Nanobody design against the RelE toxin

The target was the addiction module toxin RelE from Gammaproteobacteria, the toxin half of a toxin-antitoxin pair.

Target sequence, possibly a single domain: MLTLEYATQFKKDFKKIAKLPIPDVVEVGHVIKLLQLGETLPDKYVDHMLSGNWQGYRDCHVKPDLLLIYKADNNSLKLARIGTHSELFR

Starting nanobody: ELQLVESGGGLVQAGGSLTVSCAASGRTFSDYSMGWSRQAPGKERELVAVILIIDLTSYADTVKGRFTISRDNAKNTLYLQMNSLKPEDTAMYYCAAQTPASVGKNYWGQGTQVTVSG

Computed backbone of the complex, before any changes:
Amino acid sequence: MLTLEYATQFKKDFKKIAKLPIPDVVEVGHVIKLLQLGETLPDKYVDHMLSGNWQGYRDCHVKPDLLLIYKADNNSLKLARIGTHSELFR
Amino acid sequence: ELQLVESGGGLVQAGGSLTVSCAASGRTFSDYSMGWSRQAPGKERELVAVILIIDLTSYADTVKGRFTISRDNAKNTLYLQMNSLKPEDTAMYYCAAQTPASVGKNYWGQGTQVTVSG
């Protein structure tokens, strides 16, 4: 099971996520747990590699406009950002 | 099936403190995101606090700084410590255990009444 690492900006982002309806907040936790266990995400989460400034990171869609940017290596799951497409990719 | 039973509710004066508990049985507690919701008469049920399966917590703005959610996975017990209580906190408090809607069932307890006078 990967060790979770929270970026400073992810912690700030999550304060905003806390205002979402309960089902959405719970789903964020579920997706992160799947990634921590090293499981392949179901297709609905649209998990994919990023490029450019986010080289080496992945993006998945917890909901259509609720994105999680993360990077998994052999030992850790780095949570970089969470938010809407416009917030994360201005 | 996961069963949830709340306890610890009661009458308390404004400014006081109270801890409510939620005991789980039937299945492993640690596999769920857990939360507290409340419902006052004539109002919609609202989220008060959530602790995610990854132990991150979140609070409604109305209780931030006054309430603390915690859990003991070894005892299958969820807690809500409520400080600086206000009459507006009067409600039935419900424990919840949830998975994403696409994966599994949501579980709710029967509730415990908290009444803040004064």

The site was mostly helical, running from RelE F10 to L37, with L4, Y6 and L79 contributed by strands. Numbering is sequential along each chain and follows no antibody scheme. All structures and binding effects described here were computed, and none was measured.

Round 1 made the edit P100K in CDR3, where proline lay against RelE H30. The design ranked about level with the parent sequence, the best so far, and was set aside. Lysine only grazed RelE L37, and binder Q98 lost contact with RelE V26.

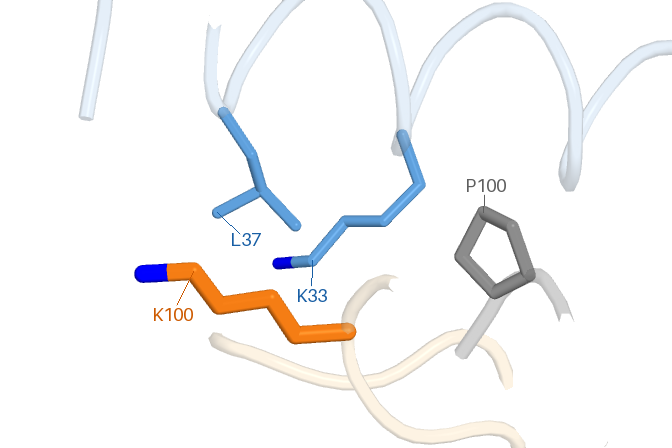
P100K near RelE K33 and L37, with the old side chain gray, the new one orange and target residues blue. Dashes in these pictures mark polar contacts in a single prediction; the text follows the consensus of the predictions, so the two can differ.

Round 2 tried K105L, at a CDR3 lysine with no steady target contact. It ranked far higher and became the parent sequence. Leucine settled on RelE V26, while in CDR2 I53 gained RelE L4 and I32, and I54 gained RelE F10. Covering the valine with a nonpolar side chain probably helped seat the whole binder.

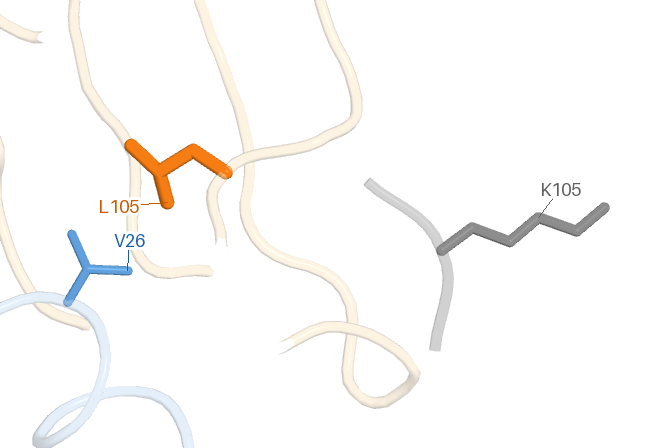
K105L beside RelE V26.

In round 3, V103S replaced a CDR3 valine touching RelE E27 and H30. The ranking barely moved, and the parent sequence stayed. Serine met the same residues, suggesting that this spot did not need a hydrophobic side chain.

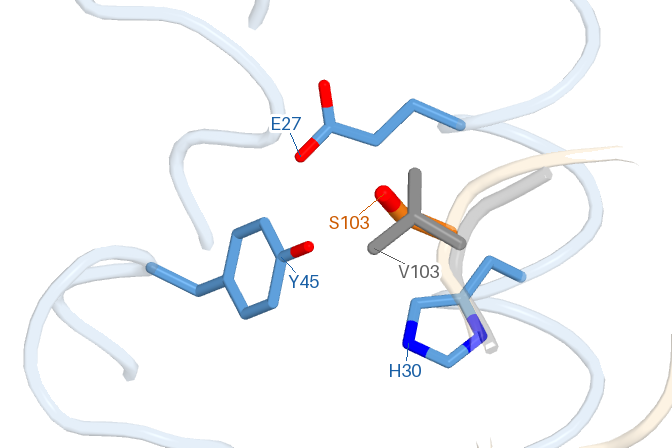
V103S with RelE E27, H30 and Y45.

Round 4 combined Q98V/G104E in CDR3. Glutamine had rested on RelE H30 and hydrogen-bonded to the target backbone at V26 and H30, while glycine brushed V26. The pair ranked far lower and was dropped. Valine touched RelE V26, glutamate found no steady partner, and binder S102 lost its backbone hydrogen bond to RelE H30. A disturbed loop may explain the fall, but neither edit could be blamed alone.

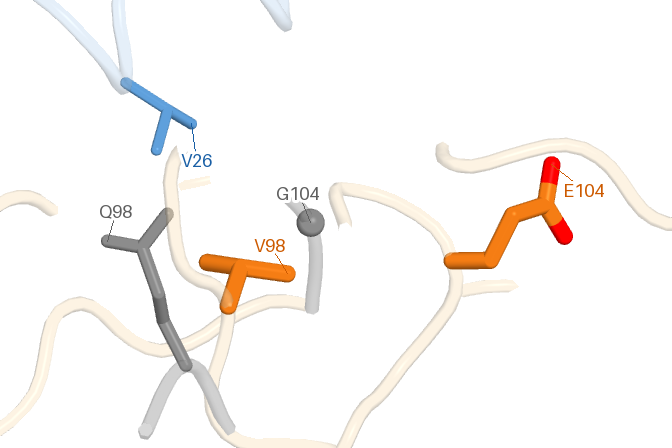
Q98V/G104E near RelE V26.

Round 5 tested I54Y, at a CDR2 isoleucine nestled among RelE L4, Y6, F10 and L79. This ranked lower. Tyrosine kept the first two and hydrogen-bonded to the RelE L4 backbone, but lost the others. Its long, flat side chain probably fitted this hydrophobic cluster less well.

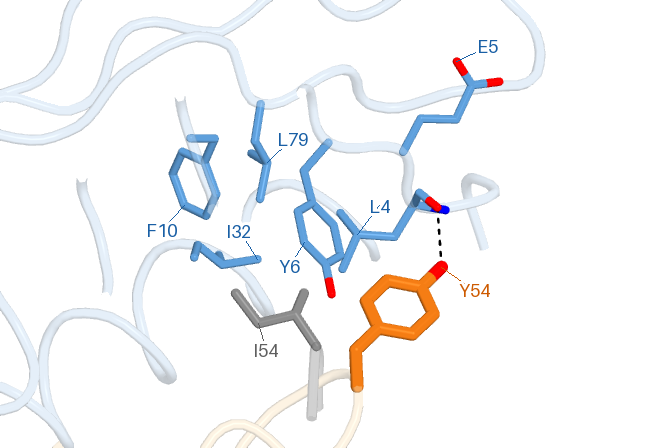
I54Y among RelE L4, Y6, F10 and L79.

Round 6 introduced S58D/Y59F in CDR2. Serine had touched RelE A18 and V25 and hydrogen-bonded to the alanine's backbone, while tyrosine skimmed RelE I22. The result ranked below the parent sequence. The new residues kept those neighbors, but the serine's bond was gone, although binder K64 formed one to the same backbone. Aspartate normally cannot donate a hydrogen bond, a plausible cause that the paired edit left unproven.

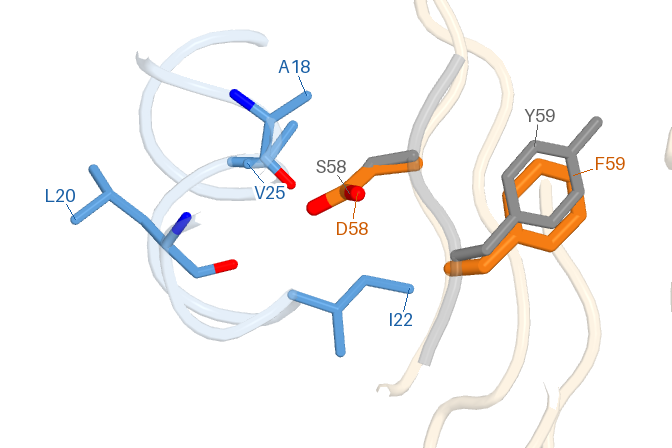
S58D/Y59F with RelE A18, I22 and V25.

Round 7 made S33R/L52E. The CDR1 serine had lightly touched RelE G29, and the CDR2 leucine had covered RelE F14, V25 and G29. The design ranked far lower. It could not be placed reliably on the target, so no contacts explained the result, though two new charges probably suited this nonpolar surface poorly.

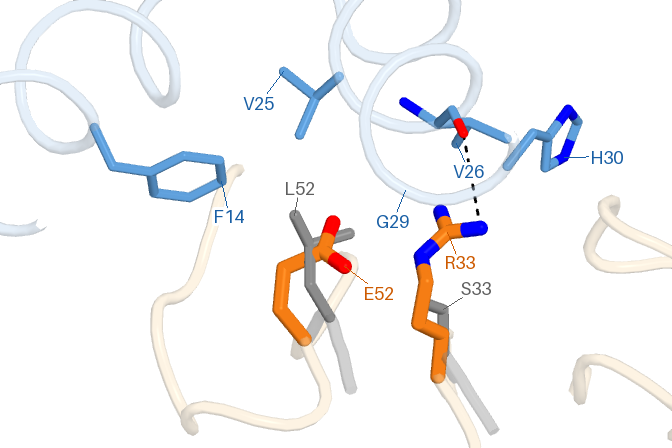
S33R/L52E with RelE F14, V25 and G29.

In round 8, Q98M alone replaced the glutamine bonded to the backbone of RelE V26 and H30. It ranked lower. Methionine lay on RelE V26 without engaging H30, and several CDR2 contacts disappeared. Glutamine seemed to fit beside the histidine in a way that a nonpolar chain of similar length did not.

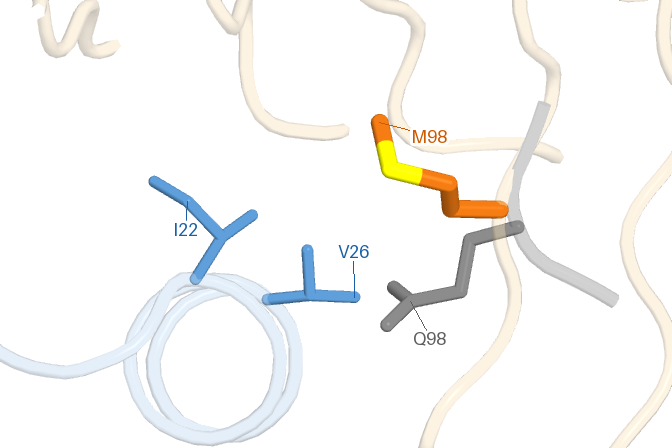
Q98M near RelE I22 and V26.

Round 9 tried L52Q at the leucine facing RelE F14, V25 and G29. A lower ranking followed. Glutamine hydrogen-bonded to the RelE V25 backbone but left G29, and binder I54 lost RelE F10 and L79. The bond probably did not repay the cost of burying an amide in a hydrophobic patch.

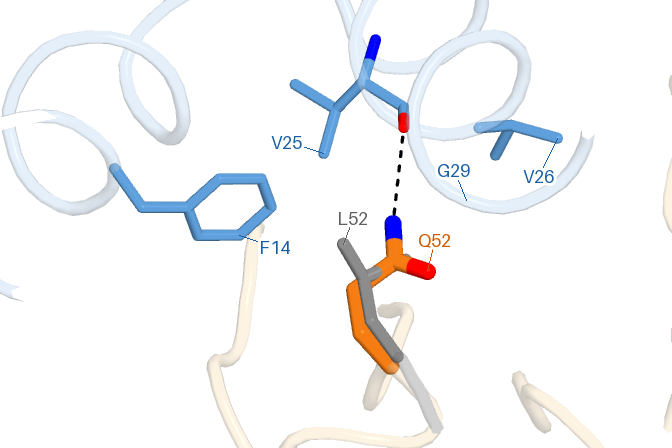
L52Q with RelE F14, V25 and G29.

Round 10 paired S33P/T99S, at the serine grazing RelE G29 and a CDR3 threonine with no lasting contact. The design ranked about the same and was not kept. Proline sat more firmly on RelE G29 and the new serine stayed free, while binder I54 lost RelE F10 and L79. Gains and losses may have cancelled.

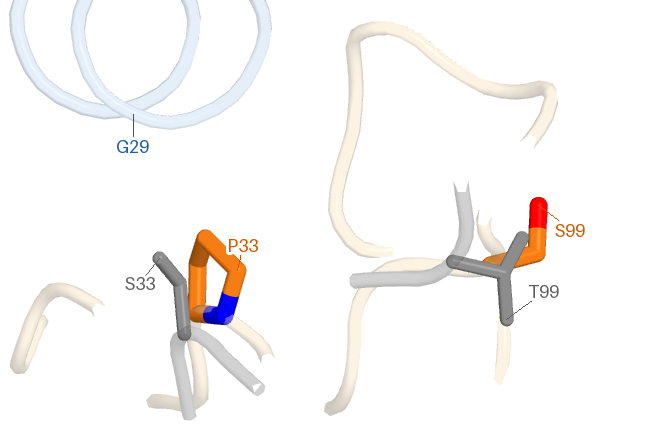
S33P/T99S near RelE G29.

Round 11 made S33N at that same serine beside RelE G29. It ranked higher and was carried into the parent sequence. Asparagine lay against the glycine and hydrogen-bonded to its backbone, which the lack of a side chain leaves accessible. This apparently outweighed the loss of binder Q98's bonds to the target backbone and of binder L52's contact with RelE V25.

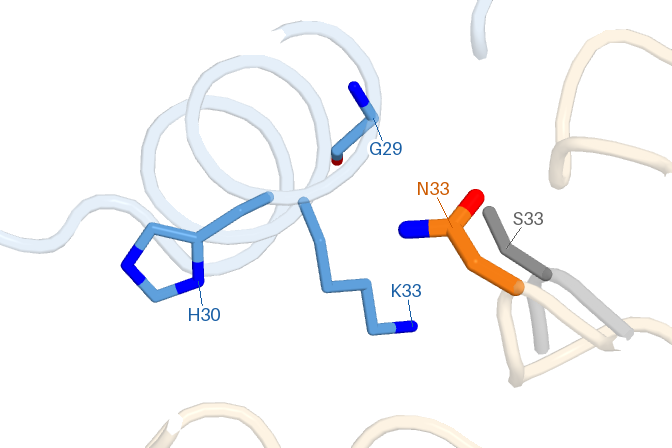
S33N with RelE G29, H30 and K33.

Round 12 tested V103P/G104D, where valine touched RelE E27 and glycine brushed RelE V26. The ranking was essentially unchanged, and the parent sequence stood. Proline met RelE H30 instead, and aspartate hardly reached the target, suggesting that both positions were peripheral.

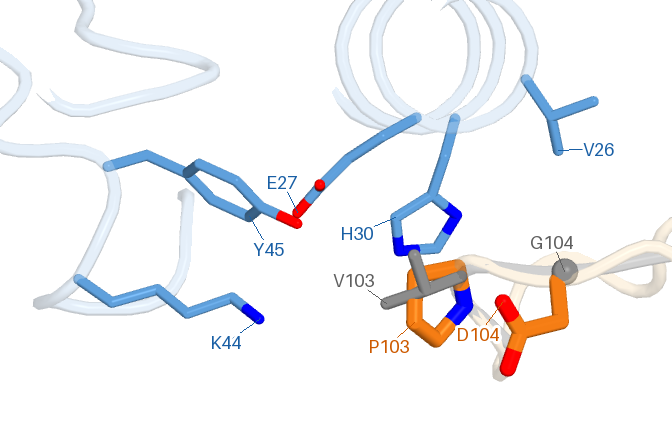
V103P/G104D near RelE V26, E27 and H30.

In round 13, Q98T/V103N replaced residues resting on RelE H30 and E27, respectively. Together the edits ranked lower. Threonine only skimmed RelE V26, while asparagine contacted H30. Given the earlier tolerance at binder position 103, losing glutamine was the likelier cause.

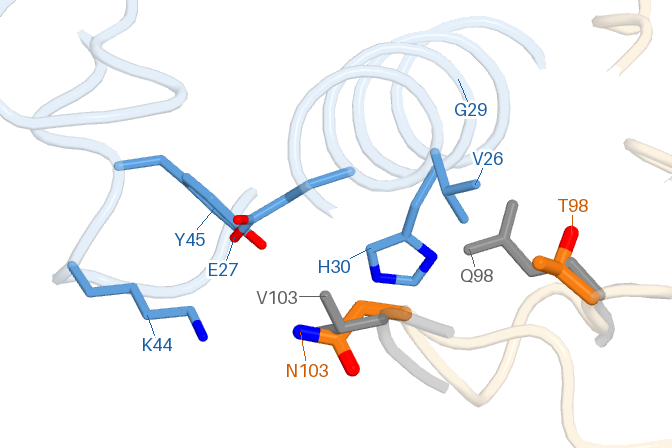
Q98T/V103N with RelE V26, E27 and H30.

Round 14 combined N33L/V103H, at the asparagine bonded to RelE G29 and the valine on RelE E27. The design ranked lower. Histidine hydrogen-bonded to RelE E27 and H30, but leucine shifted to RelE V26, and binder D31 and I53 both lost RelE K33. Giving up the asparagine's backbone bond may have cost more than histidine added, though the edits were not separated.

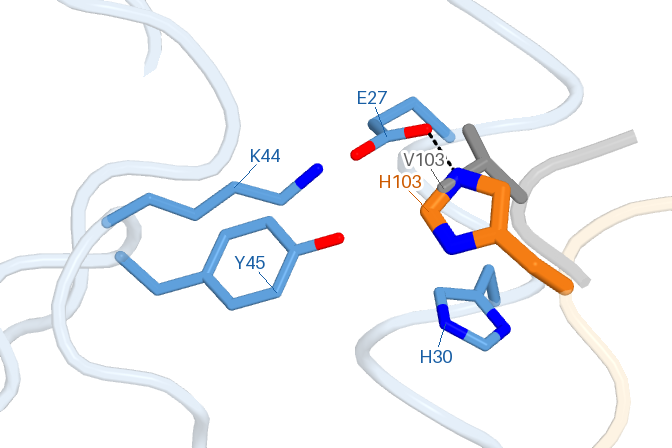
V103H with RelE E27, H30, K44 and Y45.

Round 15 introduced I53Y/S58F. Isoleucine had touched RelE L4, I32 and K33, and serine had met RelE V25 and bonded to the A18 backbone. This pair ranked far lower. Tyrosine hydrogen-bonded to RelE Q36 and the K33 backbone but left L4, and phenylalanine reached RelE F14. Hydrogen bonds from binder positions 31, 33 and 58 vanished, so the added bulk may have displaced both CDR1 and CDR2.

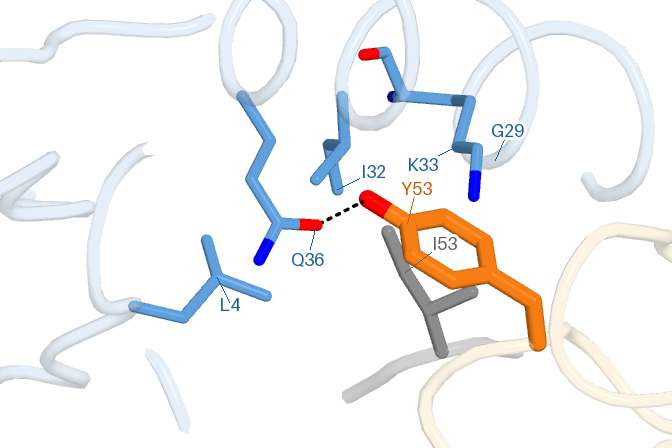
I53Y among RelE L4, I32, K33 and Q36.

Round 16 made L56F/G104R, at a CDR2 leucine touching RelE F14 and the glycine grazing RelE V26. The design ranked higher, and both edits were kept. Phenylalanine spread across RelE Y6, F10, K11 and F14, although binder I54 gave up RelE Y6 and I32. Arginine scarcely met the target. Aromatic packing was the likelier source of the gain, but neither edit was tested alone.

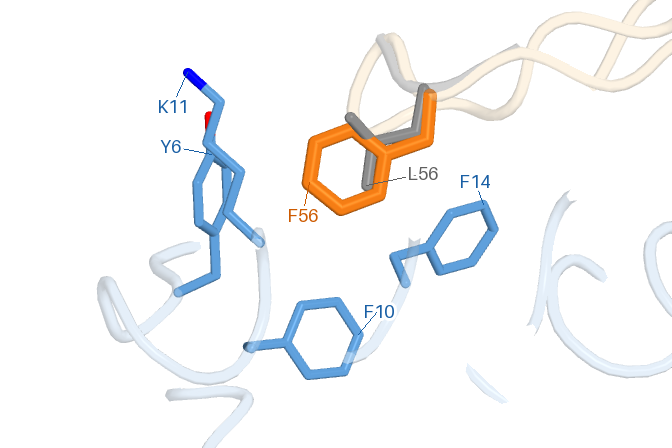
L56F among RelE Y6, F10, K11 and F14.

The best design carried S33N/L56F/G104R/K105L. It ranked far higher than the start and had a confidently predicted interface.

Final sequence: ELQLVESGGGLVQAGGSLTVSCAASGRTFSDYNMGWSRQAPGKERELVAVILIIDFTSYADTVKGRFTISRDNAKNTLYLQMNSLKPEDTAMYYCAAQTPASVRLNYWGQGTQVTVSG

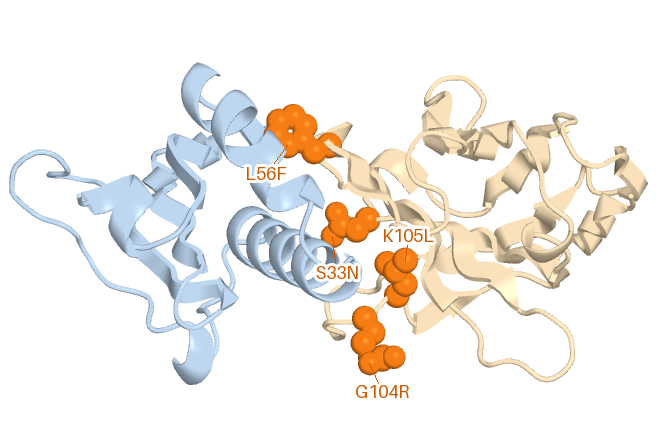
The final complex, with RelE pale blue, the binder pale orange and the side chains of S33N/L56F/G104R/K105L as orange spheres.

The predictions favored a hydrophobic CDR2 face, with aliphatic L52, I53 and I54 covering RelE L4, F10, F14, V25, I32 and L79, and probably an aromatic residue at binder position 56. They also favored binder L105 on RelE V26, while binder L47 and V50, never varied, covered RelE I22. Around this core they preferred neutral polar side chains: binder N33 and S58 bonding to the target backbone at G29 and A18, and binder Q98 against RelE H30. Binder positions 100, 103 and 104 tolerated some change.

The predictions disfavored replacing Q98, a polar residue at binder position 52 and tyrosine at 54. On the weaker evidence of paired edits, they also disfavored arginine or leucine at 33, tyrosine at 53, and aspartate or phenylalanine at 58. A new hydrogen bond often failed to improve predicted binding when it came at the expense of existing packing.